Researcher: What surface does the binder cover? The target is immunity protein 50 of a polymorphic toxin system from Kitasatospora, possibly a single domain of it.

Target: MTPVWADLLRNPEKISALYGDVRGIDRLTLRSVNLDRRGPTVTLRLSTNRLPDHPPVDWVEFGCDTVEFHLQFLDVADLSMTGHGLPEDTSLQVIEQENSRVKVEAHGDSTRLAFSCHRSVTIGRLSAWNSRAADGEPTHRYLSPLDRRLHAAPPETWKKNYYGRI

Starting minibinder: GLLSIDLDAGQPFVARLNKNSGTMLVVSAKKGEVAIAMIGKPPTEEDRQEFIKELEEAREEAKDDPEEVKVFSQAIELVKKLPVQ

The predicted pose of the binder on its target:
Amino acid sequence: MTPVWADLLRNPEKISALYGDVRGIDRLTLRSVNLDRRGPTVTLRLSTNRLPDHPPVDWVEFGCDTVEFHLQFLDVADLSMTGHGLPEDTSLQVIEQENSRVKVEAHGDSTRLAFSCHRSVTIGRLSAWNSRAADGEPTHRYLSPLDRRLHAAPPETWKKNYYGRI
Amino acid sequence: GLLSIDLDAGQPFVARLNKNSGTMLVVSAKKGEVAIAMIGKPPTEEDRQEFIKELEEAREEAKDDPEEVKVFSQAIELVKKLPVQ
């Protein structure tokens, strides 16, 4: 059976509370990629326009129509990436490999991303915003109280300590 | 060198992790600056030439955008100066 990215989550509880079928979240907008030499790690900032089945009350009250999260991949090898047009709609595919590893591929109109990594993937920084709100930086409604205190703006994926708290 | 690099809106980038050496080379332009990160061991001469080839291909794909051509040309010159094994 071919896995989807959701099957690799070590911490699926919060996103599973939002969506009855996390495996059905397949259309993703890739918004940024963080490459960190200390793992090496790759962190993808992704969003979906699929509305949650069980949204928090404040997400409904604020008219949120976009959900954003980060996926962090560990022990990255064989990375290849080109692109010039983020954010970009992508397909994200995973292919099982030996030794508890996977190959990850993201394909969009201009973006080509591929790498291998450990099969244990961490999701974090779940938030939502209203894409129809006033121009400028949208206000993110974070799911976690800790994230609300730490991140009033879209998260900076380059900071070391951000991903240690997922 | 940088500890990490964000590849985000509206900026050309090429990144490669060479299988043979475990070296990650990343080129991006952000706010008018070309950045290179090297993660792991220094690249071999073969790794360096492979990355230069990828940058040249990216430059050819971007040939209708003079600013992107400038970015990739600058990146190629920086890669040529990297230490090798």

Modeller: It covers two target strands, Arg31 to Asp36 and Ser80 to Gly83, and the neighbouring loops. The binder's first strand pairs with the former through backbone hydrogen bonds, and its second with the latter. All structures and outcomes here are computed, not measured. Each candidate carries mutations in the binder and is compared with the template, the best design so far.

Researcher: I need a binder at least as good as the template. Does Asp65 to Asn clear that bar?

Modeller: No, it is predicted to fall short. This loop residue has no steady target contact, and with its charge removed the binder cannot be placed reliably. The contacts don't explain why.

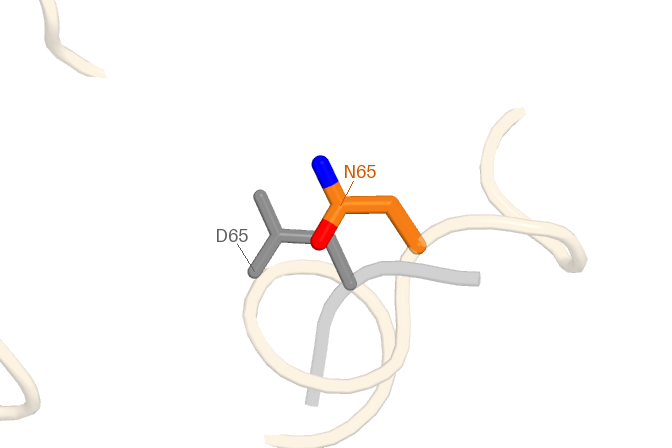
Asp65 to Asn, with no target residue close enough to draw; close-ups show old side chains gray, new ones orange and target residues blue. Throughout, dashed lines are the polar contacts of just the one model drawn; only those that persist from model to model count as bonds in the text.

Researcher: Is Leu2 to Lys with Leu7 to Tyr and Glu54 to Asn a downgrade?

Modeller: Yes, a predicted downgrade, with an uncertain binding position. In the template, Leu2 and Glu54 only graze the target, while first-strand Leu7 rests against target Met81. Tyrosine may be too bulky there, but this candidate cannot separate the mutations.

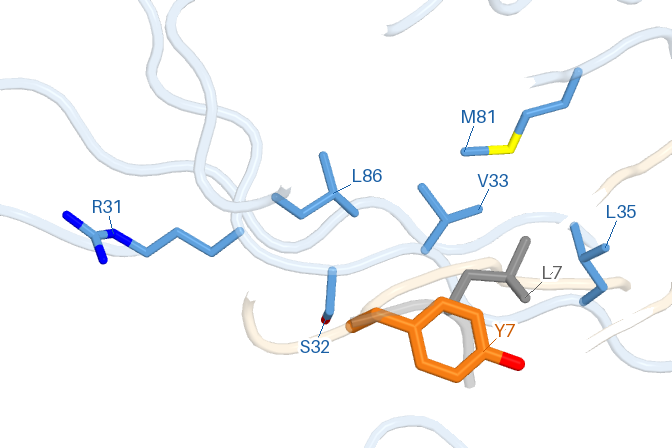
Leu7 to Tyr, laid onto the template's pose, near target Val33, Leu35, Met81 and Leu86.

Researcher: Can I order Glu68 to Leu without worrying about losing binding?

Modeller: Yes, predicted binding improves greatly, and this becomes the template. Both side chains, on the second helix, lie against target His84, whose ring may prefer a nonpolar neighbour that is easier to shield from water. Binder Pro12 now meets His84 too, and Glu54 hydrogen-bonds to target Ser80.

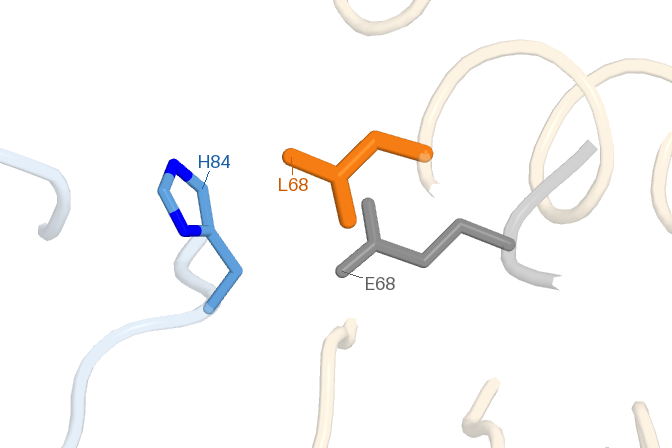
Glu68 to Leu beside target His84.

Researcher: What does Leu7 to Ile do to binding?

Modeller: It weakens predicted binding. Isoleucine keeps the backbone bond to target Val33 and the contact with Met81, while binder Met24 loses touch with target Pro40. Branching nearer the backbone may alter the fit, though the local contacts show no cause.

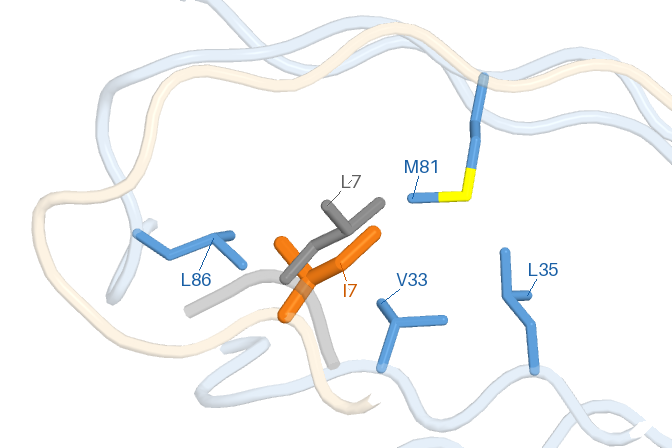
Leu7 to Ile among target Val33, Leu35, Met81 and Leu86.

Researcher: With Ile5 to Val and Asp8 to Gln, would the binder hold on more firmly?

Modeller: No, much less firmly in the prediction. First-strand Val5 still pairs with and touches target Leu35, and adds Ile166. Loop position 8 only skims the target either way, and the binder's Met24 again leaves target Pro40. These small shifts don't account for the drop.

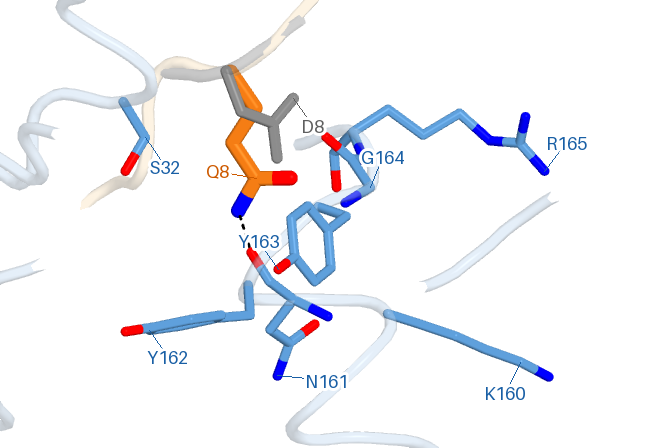
Asp8 to Gln, with target Ser32 and the stretch from Lys160 to Arg165.

Researcher: Does Ala9 to Met at least match the template?

Modeller: No, it is predicted to fall far short. Both residues merely brush target Arg31 and Leu86, and a faint contact with Pro87 disappears. This loop may not tolerate a long side chain, but the contacts say little.

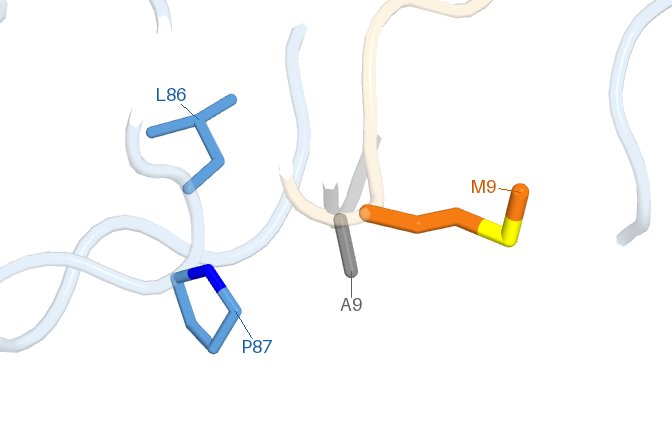
Ala9 to Met near target Leu86 and Pro87.

Researcher: Should Ile5 to Val alone count as a downgrade?

Modeller: Yes, a predicted downgrade. The backbone bond to target Leu35 survives, but the side-chain contact goes, as does binder Met24's with target Pro40. Valine is a carbon shorter and probably fills the space less well. The larger drop with Gln8 suggests that mutation adds its own cost.

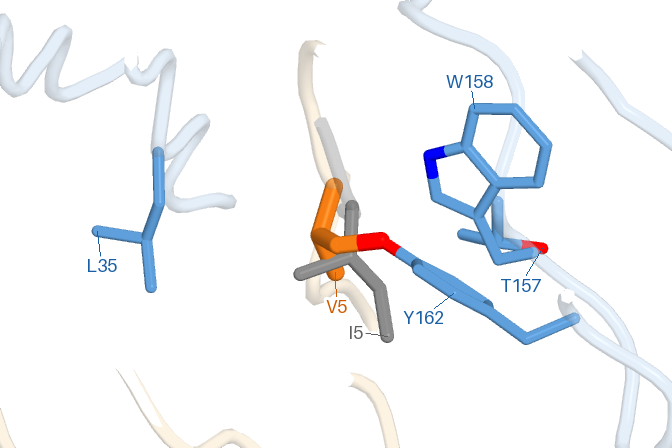
Ile5 to Val, with target Leu35, Thr157, Trp158 and Tyr162.

Researcher: Could I safely order Ile5 to Met with Phe13 to Asn?

Modeller: No, binding is expected to drop sharply, and the complex has no dependable arrangement. In the template, Ile5 meets target Leu35, and second-strand Phe13 covers Met81, Thr82, Gly83 and Leu86. Small, polar asparagine seems a poor substitute for that ring, though Met5 may also contribute.

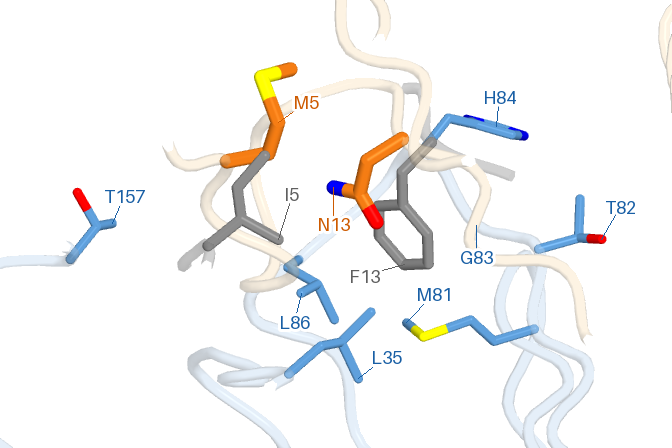
Ile5 to Met and Phe13 to Asn, laid onto the template's pose, near target Leu35, Met81, Gly83 and Leu86.

Researcher: How does Leu7 to Val affect binding?

Modeller: It greatly weakens predicted binding. Contacts with target Val33 and Met81 remain, while binder Glu54 loses its bond to target Ser80. Valine branches like isoleucine but is smaller, so poorer filling could explain its larger penalty.

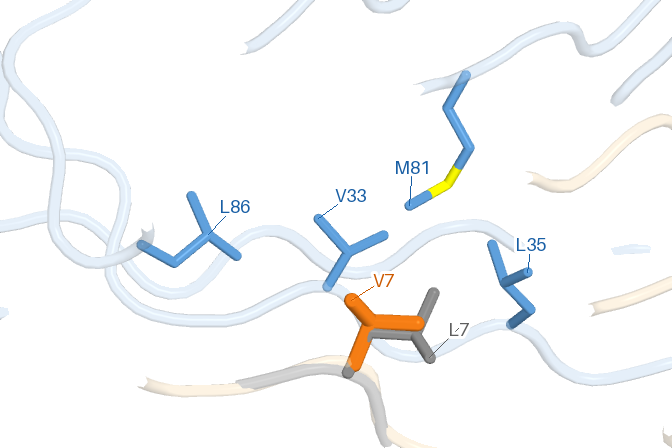
Leu7 to Val among target Val33, Leu35, Met81 and Leu86.

Researcher: Would Glu54 to Asn alone give a firmer hold?

Modeller: No, the modelled hold is about as firm as before. This first-helix residue gives up its hydrogen bond to target Ser80, and binder Met24 leaves target Pro40. Both contacts therefore look dispensable, and losing them is a weak explanation for the earlier drops.

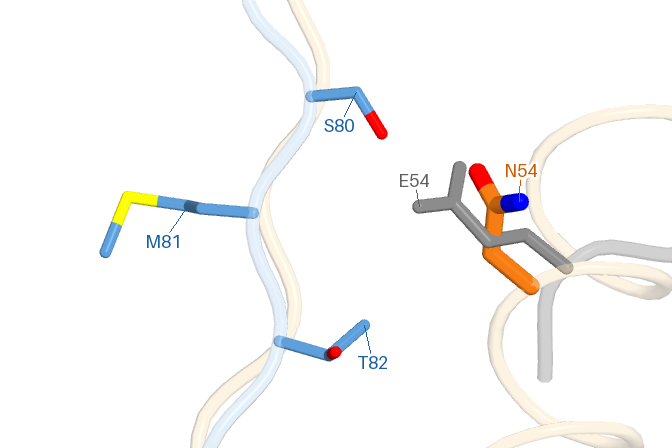
Glu54 to Asn near target Ser80, Met81 and Thr82.

Researcher: Is Asp6 to Thr with Phe13 to Tyr at least as good as the template?

Modeller: No, it is predicted to be far worse. First-strand Thr6 keeps a hydrogen bond to target Asn34 but loses close packing with Asn34 and Thr157. Tyr13 keeps the ring's contacts and adds a hydrogen bond to target Thr111. That extra bond is not enough, and either mutation could be responsible.

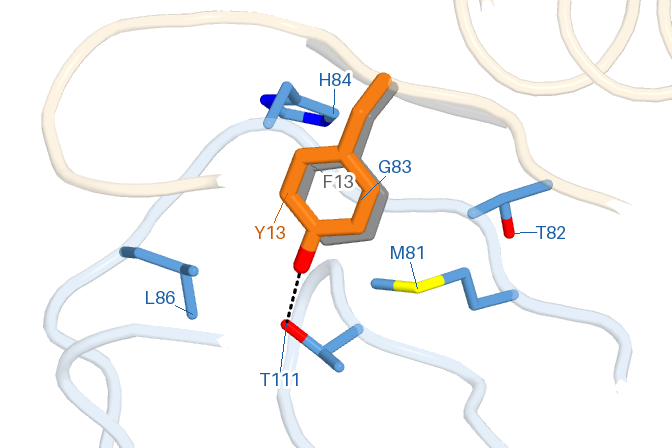
Phe13 to Tyr, with target Met81, Gly83, Leu86 and Thr111.

Researcher: Is Leu3 to Asp with Leu7 to Ile and Leu17 to Gln a step down?

Modeller: No, a predicted upgrade, and the new template. Near the binder's N-terminus, Asp3 replaces a nonpolar contact with target Arg37 with a salt bridge. On the second strand, Gln17 still meets target Ala77 and Leu79, while its amide can bond to the backbone at Val76, Asp78 and Leu79. Ile7 now reaches target Leu35, and binder Arg16 bonds to Ser80. Since Ile7 alone was unfavourable, the polar mutations plausibly drive the gain, but neither is isolated.

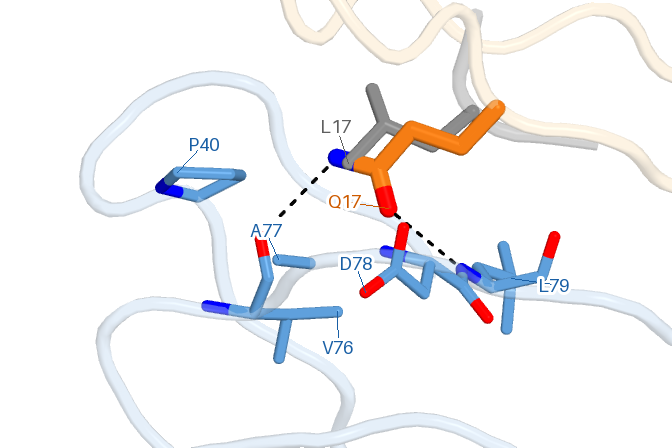
Leu17 to Gln, with target Pro40 and Val76 to Leu79.

Researcher: Can I order Ala15 to Glu with Ala37 to Leu and keep binding?

Modeller: No, predicted binding drops steeply, and the binder's placement becomes unreliable. Second-strand Ala15 pairs with target Met81, while fourth-strand Ala37 has no steady target contact. Glutamate could bring charge into nonpolar surroundings, or leucine could crowd the binder's own fold.

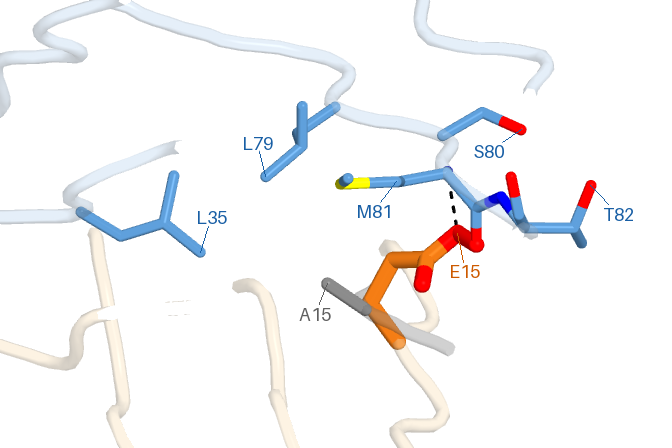
Ala15 to Glu near target Leu35, Leu79 and Met81.

Researcher: What do Ala15 to Pro and Asp65 to Asn do together?

Modeller: They greatly weaken predicted binding, again with no trustworthy placement. Proline lacks a backbone amide hydrogen, so it probably disrupts the pairing with target Met81. However, Asp65, now faintly touching target His84, already fared poorly as asparagine.

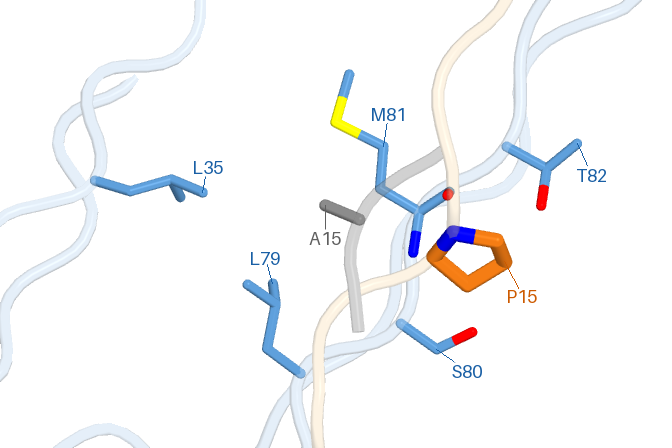
Ala15 to Pro, laid onto the template's pose, near target Leu35 and Leu79 to Thr82.

Researcher: Would Arg16 to His with Val26 to Thr grip more firmly?

Modeller: No, far less firmly in the model. Second-strand Arg16 lies along target Ser80 and hydrogen-bonds to Ser80, Thr82 and the Met81 backbone, whereas histidine hardly reaches that strand. Third-strand position 26 stays marginally near target Leu35 but turns polar, and binder Ile7 loses its Leu35 contact. Either mutation might be costly.

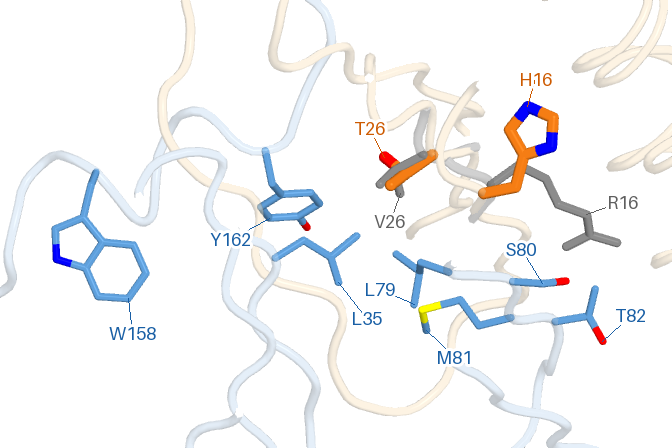
Arg16 to His and Val26 to Thr, with target Leu35 and Leu79 to Thr82.

Researcher: Does Phe72 to Tyr meet the template's standard?

Modeller: No, it falls short in the prediction. This second-helix residue goes from no steady contact to grazing target Gly83. Meanwhile, binder Ile5, Phe13 and Arg16 lose contacts with target Asn34, Gly85 and Ser80, respectively. The added hydroxyl may nudge the interface out of place.

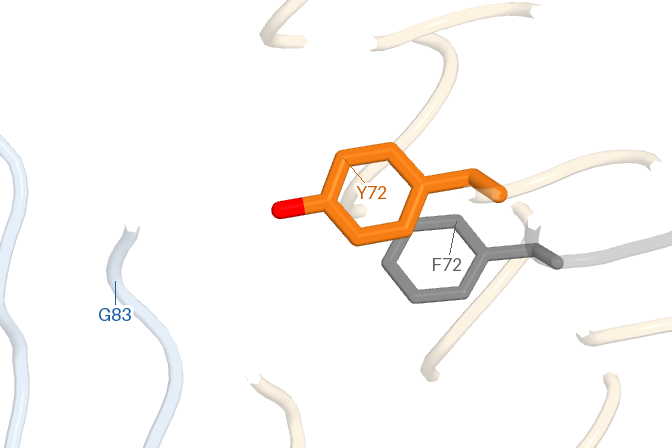
Phe72 to Tyr near target Gly83.

Researcher: Should I regard Gly10 to Pro with Arg16 to Phe as a downgrade?

Modeller: No, a predicted upgrade, so it becomes the template. Pro10 gives up glycine's backbone bond to target Leu86 but may stiffen the loop. Phe16 sheds arginine's hydrogen bonds yet still lies against target Ser80, which histidine scarcely did, so covering that spot may matter more than bonding to it. Binder Glu61 also gains a salt bridge to target Arg112. Neither mutation can be credited alone.

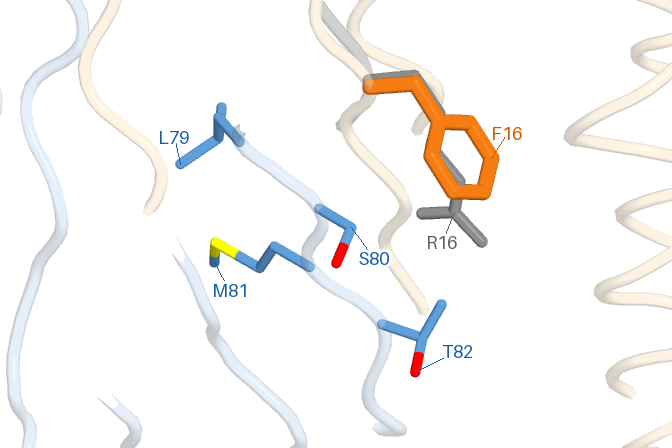
Arg16 to Phe beside target Leu79 to Thr82.

Researcher: Can I order Val27 to Ala without losing binding?

Modeller: Yes, binding is expected to improve, and the mutation is kept. Neither residue at this third-strand position steadily touches the target, and binder Glu61's salt bridge to target Arg112 disappears. The contacts don't explain the gain, which may arise within the binder's fold.

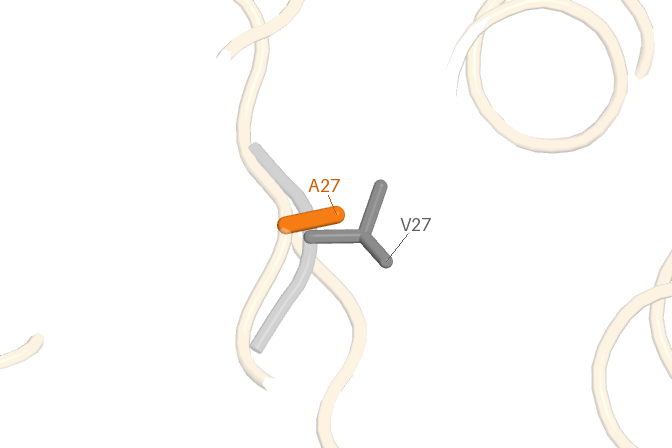
Val27 to Ala, with no target residue close enough to draw.

Researcher: Which design comes out best overall?

Modeller: That last candidate, with a confidently modelled interface and far better predicted binding than the start. It carries Asp3, Ile7, Pro10, Phe16, Gln17, Ala27 and Leu68.

Final binder: GLDSIDIDAPQPFVAFQNKNSGTMLVASAKKGEVAIAMIGKPPTEEDRQEFIKELEEAREEAKDDPELVKVFSQAIELVKKLPVQ

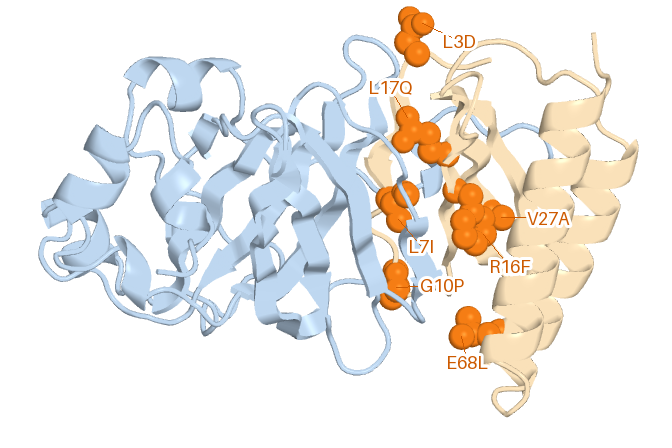
The whole final complex, with the target pale blue, the binder pale orange and side chains that differ from the start as orange spheres.

Researcher: So what does this target want from a binder?

Modeller: The predictions favour backbone pairing along both target strands: binder positions 3, 5 and 7 with target Arg37, Leu35 and Val33, and positions 13, 15 and 17 with Gly83, Met81 and Leu79. They favour nonpolar side chains around target Leu35 and Met81, with isoleucine at 5, leucine or, in the final combination, isoleucine at 7, phenylalanine at 13 and alanine at 15. The clearest single gain is leucine at 68, against target His84.

With less certainty, because the mutations arrive in groups, they favour an acid at 3 facing target Arg37, glutamine at 17 for the target's loop backbone, proline at 10 and phenylalanine at 16 over target Ser80. Away from the interface, alanine suits 27.

They disfavour valine at 5 or 7, methionine at 9, asparagine at 65 and tyrosine at 72. Replacing Phe13 or Ala15 also looks risky, although that evidence comes only from paired mutations.